# Reading a nanobody interface with a Leptospira helix-turn-helix protein

The target is a DNA-binding helix-turn-helix protein from Leptospira, or possibly one domain of it: MLEGIDLEKVKTKLNHFLDSKGFIDEELRLPDFATDVGLTTHQASYYLNRYLNMSFTDFLQFHRINEVKNMIRINANFNLLNIALECGFNSPSSFHRACIKFTGKSPRDLKKDIFSNESSSNTIPQKPKTQSDSFKDVDS

The binder is a nanobody with this starting sequence: QLQLVESGGGLVQAGGSMRLSCAASRNVVFYDTGWHRQAPGKQRELVAKIEFVKESYADSVKGRFTISRDNTKNTVYLQMNSLKVEDTAVYYCAAREQNGRLVYWGQGTQVTVSS

Backbone model:
Amino acid sequence: MLEGIDLEKVKTKLNHFLDSKGFIDEELRLPDFATDVGLTTHQASYYLNRYLNMSFTDFLQFHRINEVKNMIRINANFNLLNIALECGFNSPSSFHRACIKFTGKSPRDLKKDIFSNESSSNTIPQKPKTQSDSFKDVDS
Amino acid sequence: QLQLVESGGGLVQAGGSMRLSCAASRNVVFYDTGWHRQAPGKQRELVAKIEFVKESYADSVKGRFTISRDNTKNTVYLQMNSLKVEDTAVYYCAAREQNGRLVYWGQGTQVTVSS
């Protein structure tokens, strides 16, 4: 289906789309995303499903939820629904479902979990050998 | 709960190649995934990672190792080429929810590079 397509160029454009937070536009549709990554609409759907094993809806909601987590960390005083709106969710119910799907927690529990970890972030010793390691130590 | 199982390790001569696999119990596209290694007497180090579609490598393995994944099989791979004796280590698969704190680990697989 993607014969003749430079997949490395698609990946590069996809990274630029993500870095610019293109997913927070609540009006974004699959054809708009396809244009952003240099594909036709059909090719974009195929790429997401075949190479990334996700629907366009899941793709958007996954990245929107990750941005919600980031915004919660940056500003504890912001209302959760306002954060969700800033991240491209257009209803409380869709936000709640995506939050459960991708984090296993309600929005309130996610916020609570993020801030309860703040007090232990200073010097977390290696409690178990296999749990405390991080993805921090390579060049991006 | 995400479960990770590594395979593909063993003995290989210097200059040779080996591919490690990490089978996951859930769709790995939703996790930052990577490979760490720990040589005897040394601290564990991150070797390579995938953050959604962005791949990154430690300087010591750039150009020799390639991380990849097959999202339809929930599997992450590490292709190791031009192996050196100093690549000898236990290699661990790891995964973390994006912007999450908790890292899930496999049990590790031994890679031994003989001269």

Numbering runs sequentially along each chain rather than following an antibody scheme. The binder's CDR1 and CDR2 loops meet a hydrophobic target patch that includes Leu52, Met54 and Phe62. CDR3 lies against helical target residues around Asn66, while both framework and CDR residues surround Phe135 in a target loop.

All structures and binding effects here are computed, not measured. Each candidate is compared with its parent, the best design so far.

## CDR1 and CDR2 at the hydrophobic patch

The first candidate combines Gly34 to Ala with Phe52 to Tyr and is a poorer predicted binder. In the parent, Gly34 of CDR1 grazes target Phe135, and Phe52 of CDR2 nestles among target Leu18, Leu52, Met54, Phe59, Phe62 and His63. The candidate cannot be placed reliably on the target. Burying a hydroxyl may be costly, or the added methyl may crowd its neighbours, but the two effects cannot be separated.

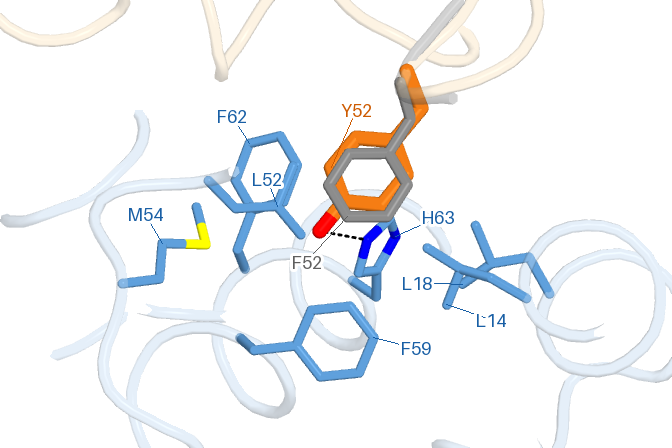
Binder Phe52 to Tyr, with the old side chain gray, the new one orange, and target residues including Leu18, Phe59 and Phe62 blue. Here and below, any dashes link polar atoms that lie close in one sampled model; the description keeps to bonds found in a majority of the models.

Mutating Phe30 to Pro in CDR1 is predicted to destabilize the complex. The parent's ring rests against target Met54, Phe62 and Phe102, whereas the proline version has no dependable model. Proline removes the aromatic surface and restricts the backbone, and either could matter.

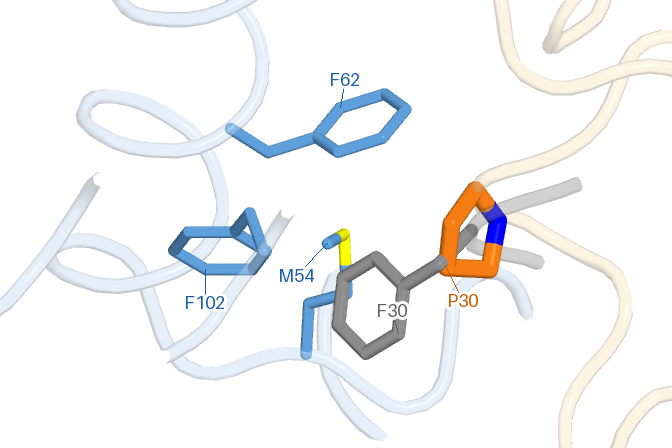
Binder Phe30 to Pro beside target Met54, Phe62 and Phe102.

Next door, Val29 to Ile is inferior by the score. Valine touches target Leu52 and Met54, but isoleucine's contacts are unknown because the binder's placement is uncertain. Both are branched and hydrophobic, so the extra carbon may simply lack room.

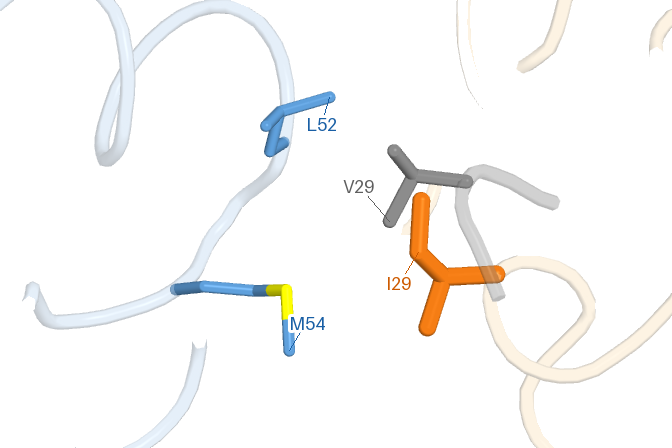
Binder Val29 to Ile with target Leu52 and Met54.

## The edge of CDR3

Changing Arg101 to Gln gives a poorer predicted binder, so the starting design remains the parent. Arginine only brushes target Asn117, and the candidate yields no trustworthy arrangement. Losing a positive charge could matter, but so marginal a contact does not explain the result.

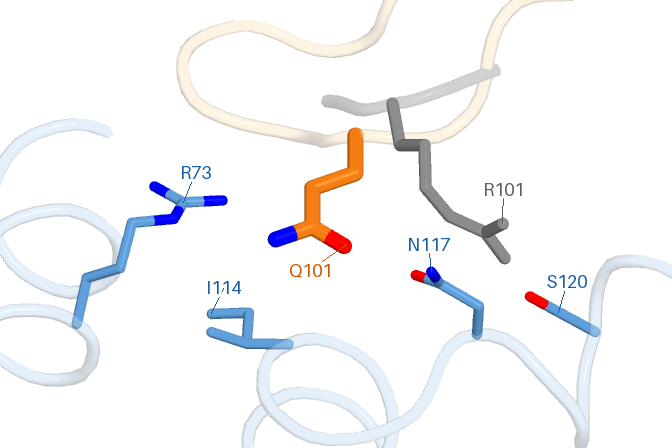
Binder Arg101 to Gln near target Arg73, Ile114, Asn117 and Ser120.

## CDR1 against target Met54, Phe62 and Phe102

With Phe30 to Tyr, the candidate is a far better predicted binder and becomes the parent. Both rings lie against target Met54, Phe62 and Phe102, so the contacts do not account for the gain. Tyrosine keeps the aromatic surface and adds a hydroxyl that might suit a polar edge of the patch, although no specific hydrogen bond is evident.

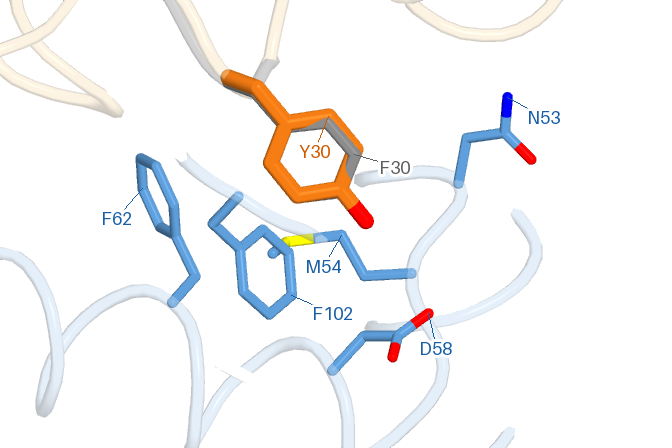
Binder Phe30 to Tyr among target Asn53, Met54, Asp58, Phe62 and Phe102.

Pairing Tyr30 to Leu with Tyr57 to Gly is predicted to destabilize the complex greatly. The parent's Tyr30 covers part of the hydrophobic patch, while Tyr57 in CDR2 has no lasting target contact. No reliable structure emerges for the candidate. Leucine may fit less well than a flat ring, and glycine may loosen CDR2, but neither mutation is tested alone.

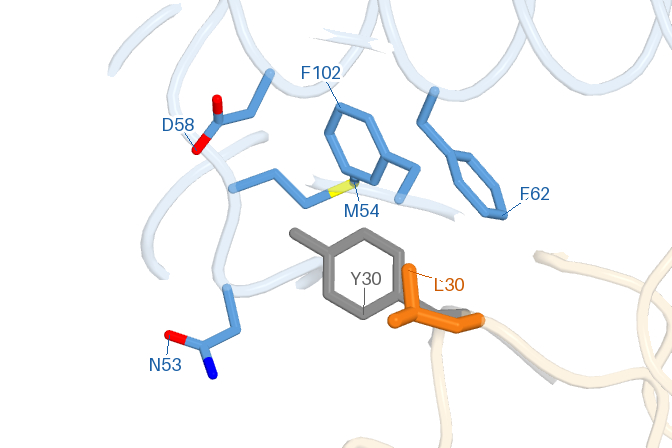
Binder Tyr30 to Leu with target residues including Met54, Phe62 and Phe102.

## Polar contacts of CDR3 and CDR2

Together, Gly100 to Asp and Leu102 to Asn in CDR3 are superior by the score, and both are carried forward. Neither original residue contacts the target steadily. The new Asn102 skims target Asn117, and Asp100 sits near target Asp113, a pairing of like charges that would normally repel.

The benefit may therefore be indirect. Binder Arg96 gains a salt bridge to target Asp133, binder Asn99 a hydrogen bond to target Asn70, and binder Val103 a contact with target Phe135. This suggests that the loop settles differently, though neither mutation can take individual credit.

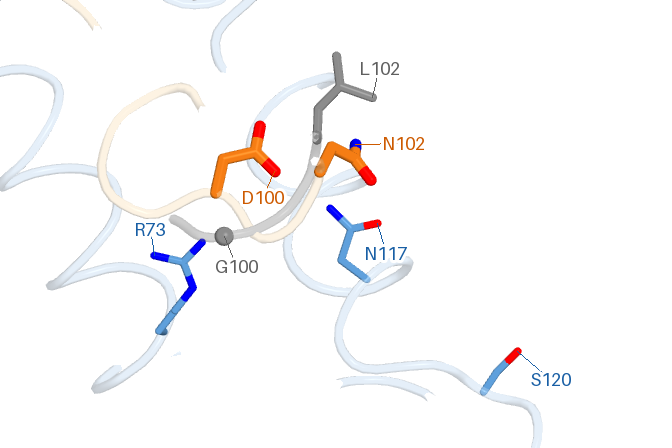
Binder Gly100 to Asp and Leu102 to Asn near target Arg73, Asn117 and Ser120.

Arg96 to Gln, also in CDR3, leaves predicted binding about the same, and the parent is retained. Glutamine still lies against target Phe135 but gives up the salt bridge to target Asp133. Elsewhere, binder Asn99 gains a hydrogen bond to target Arg73, while binder Asn27, Lys49 and Gln98 lose contacts. The salt bridge appears dispensable, perhaps because the packing survives or other changes compensate.

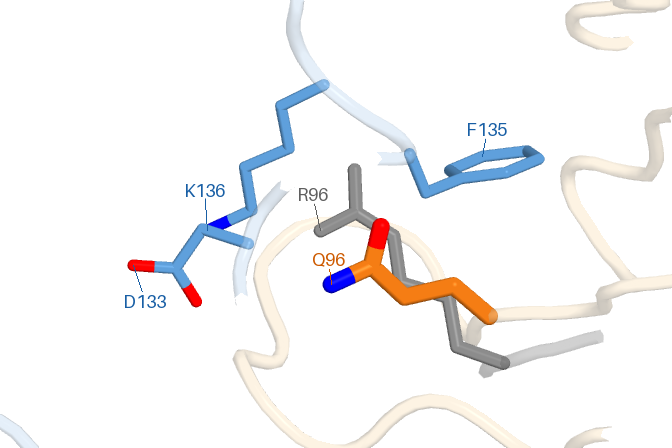
Binder Arg96 to Gln beside target Asp133, Phe135 and Lys136.

In CDR2, Glu55 to Asp is roughly level with the parent by the score and is not adopted. Either acid forms a salt bridge with target Lys11, and binder His36 picks up a contact with target Phe135. The charge pair seems to tolerate a shorter side chain.

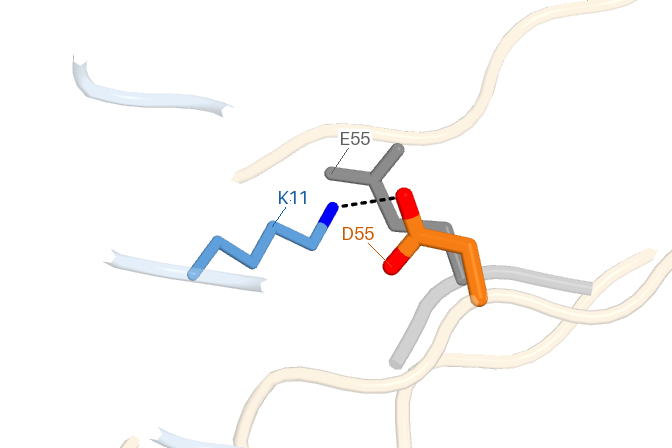
Binder Glu55 to Asp facing target Lys11.

## Around target Phe135

The CDR1 mutation Asp32 to Ile makes a far poorer predicted binder. Aspartate lies against target Phe135, and the isoleucine candidate cannot be modelled with confidence. A hydrophobic residue might seem a natural partner for that ring, but its branched shape may fit badly, or aspartate may help organize the loop.

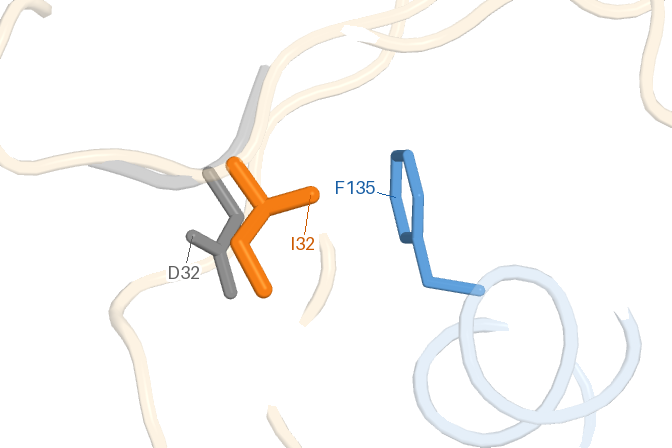
Binder Asp32 to Ile next to target Phe135.

A candidate carrying Thr33 to Arg and Arg101 to Lys is far inferior by the score. In the parent, Thr33 of CDR1 just reaches target Phe135, and Arg101 lightly touches target Gln131. The new contacts are uncertain. A long, charged residue at position 33 could crowd the site, but the change at 101 may also contribute.

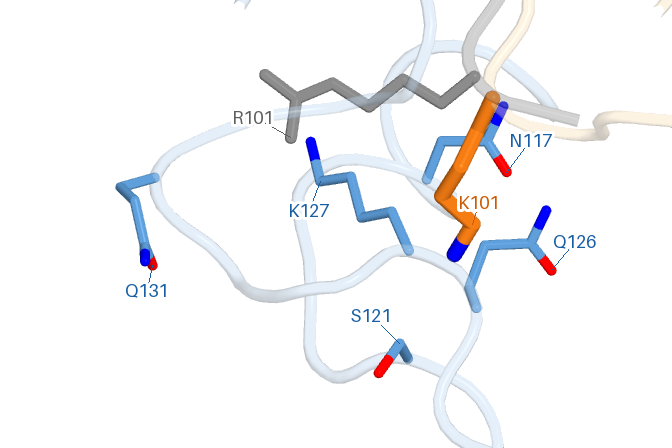
Binder Arg101 to Lys with target residues including Asn117, Lys127 and Gln131.

## CDR1 and CDR3 across the site

Combining Asn27 to His with Asn99 to Asp is predicted to destabilize the complex. In CDR1, Asn27 rests on target Asn53 and hydrogen-bonds to its backbone, whereas histidine hardly reaches it. In CDR3, Asn99 touches target Lys69 and hydrogen-bonds to target Asn70 and the backbones of Asn66 and Arg73. Aspartate trades these for a salt bridge with that arginine.

Binder Phe52 and Gln98 also lose some packing, while binder Trp105 gains contact with target Ser134. The new charge pair may not repay the lost hydrogen bonds, though either mutation could be responsible.

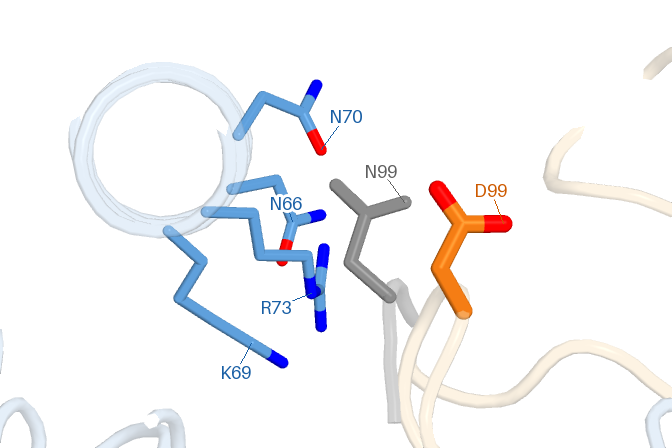
Binder Asn99 to Asp alongside target Asn66, Lys69, Asn70 and Arg73.

Returning Tyr30 to Phe gives a poorer predicted binder, so tyrosine stays. The ring still meets target Met54, Phe62 and Phe102. However, packing is lost between binder Asn27 and target Asn53, and between binder Phe52 and target Phe62, even as binder His36 and Trp105 gain contacts around target Ser134. The hydroxyl may help seat the neighbouring residues.

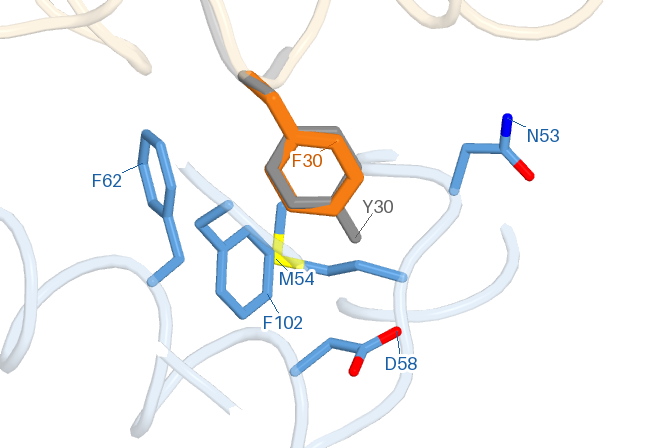
Binder Tyr30 to Phe among target Asn53, Met54, Asp58, Phe62 and Phe102.

By the score, Asn27 to Thr together with Ala94 to Tyr is far inferior. The parent's Asn27 bonds to the backbone of target Asn53, and Ala94 at the base of CDR3 touches target Phe135. The candidate has no convincing placement. Threonine may be too short for the hydrogen bond, or tyrosine too bulky for alanine's space.

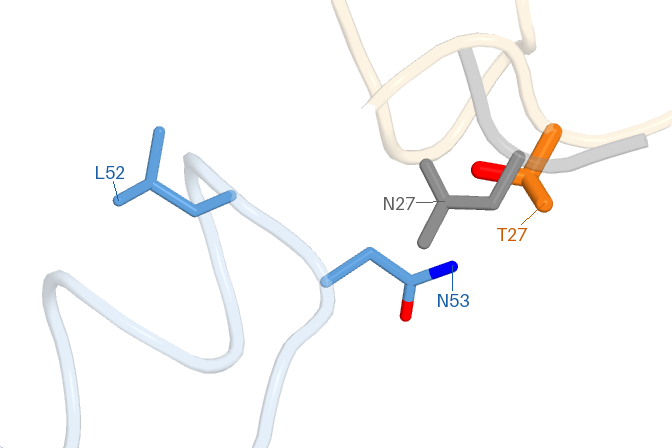
Binder Asn27 to Thr near target Leu52 and Asn53.

Mutating Glu97 to Leu in CDR3 is predicted to stabilize the complex, and the change is kept. Glutamate makes only glancing contact with target Lys69, Phe102 and Thr103, whereas leucine settles against Thr103. A nonpolar side chain plausibly suits the threonine's methyl group and costs less to shield from water.

Alongside this, binder His36 gains contact with target Phe135. Binder Gln98 leaves target Phe62, shifts its hydrogen bond with target Asn66 to the backbone, and replaces binder Asn99 as the partner of target Asn70.

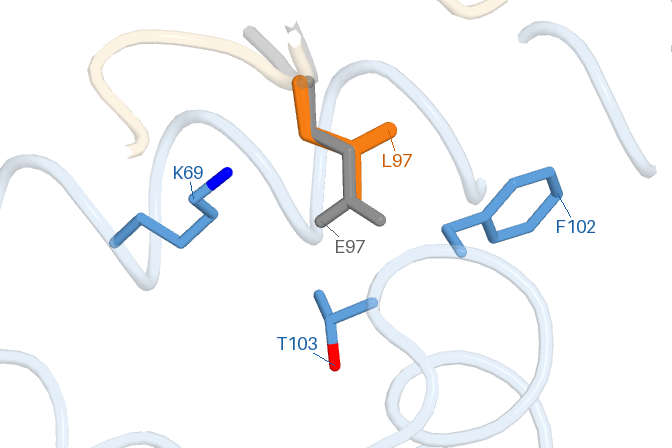
Binder Glu97 to Leu with target Lys69, Phe102 and Thr103.

## The whole interface

The best design overall carries Phe30 to Tyr, Glu97 to Leu, Gly100 to Asp and Leu102 to Asn. It is a far better predicted binder than the start, and its interface is modelled with confidence.

Its sequence is: QLQLVESGGGLVQAGGSMRLSCAASRNVVYYDTGWHRQAPGKQRELVAKIEFVKESYADSVKGRFTISRDNTKNTVYLQMNSLKVEDTAVYYCAARLQNDRNVYWGQGTQVTVSS

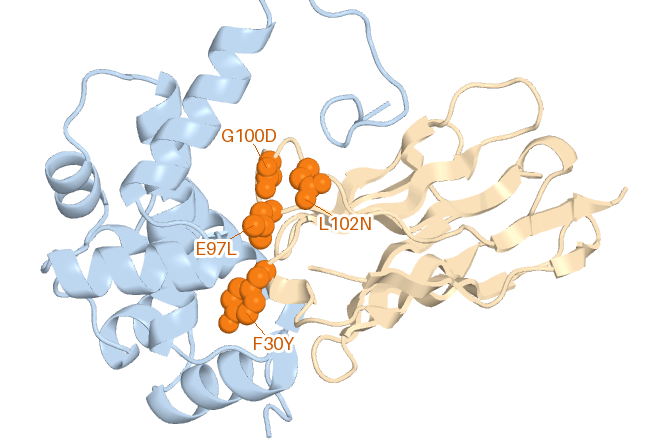
The final complex, with the target pale blue, the binder pale orange, and side chains that differ from the start as orange spheres.

The predictions favor aromatic binder residues on the target's hydrophobic patch: tyrosine at position 30, the best supported preference, and the extensively packed Phe52, with Val29 nearby. In CDR3 they favor nonpolar Leu97 and the polar pair Asp100 and Asn102. The preferred binder also keeps hydrogen-bonding amides at 27, 71 and 98. Either acid serves at 55, opposite target Lys11, and either arginine or glutamine at 96.

They disfavor proline at binder position 30, isoleucine at 29 or 32, and glutamine at 101. More tentatively, since the evidence comes from paired mutations, they argue against replacing binder Asn27 or Asn99, adding a hydroxyl at 52, or enlarging the small residues at 33, 34 and 94 that surround target Phe135.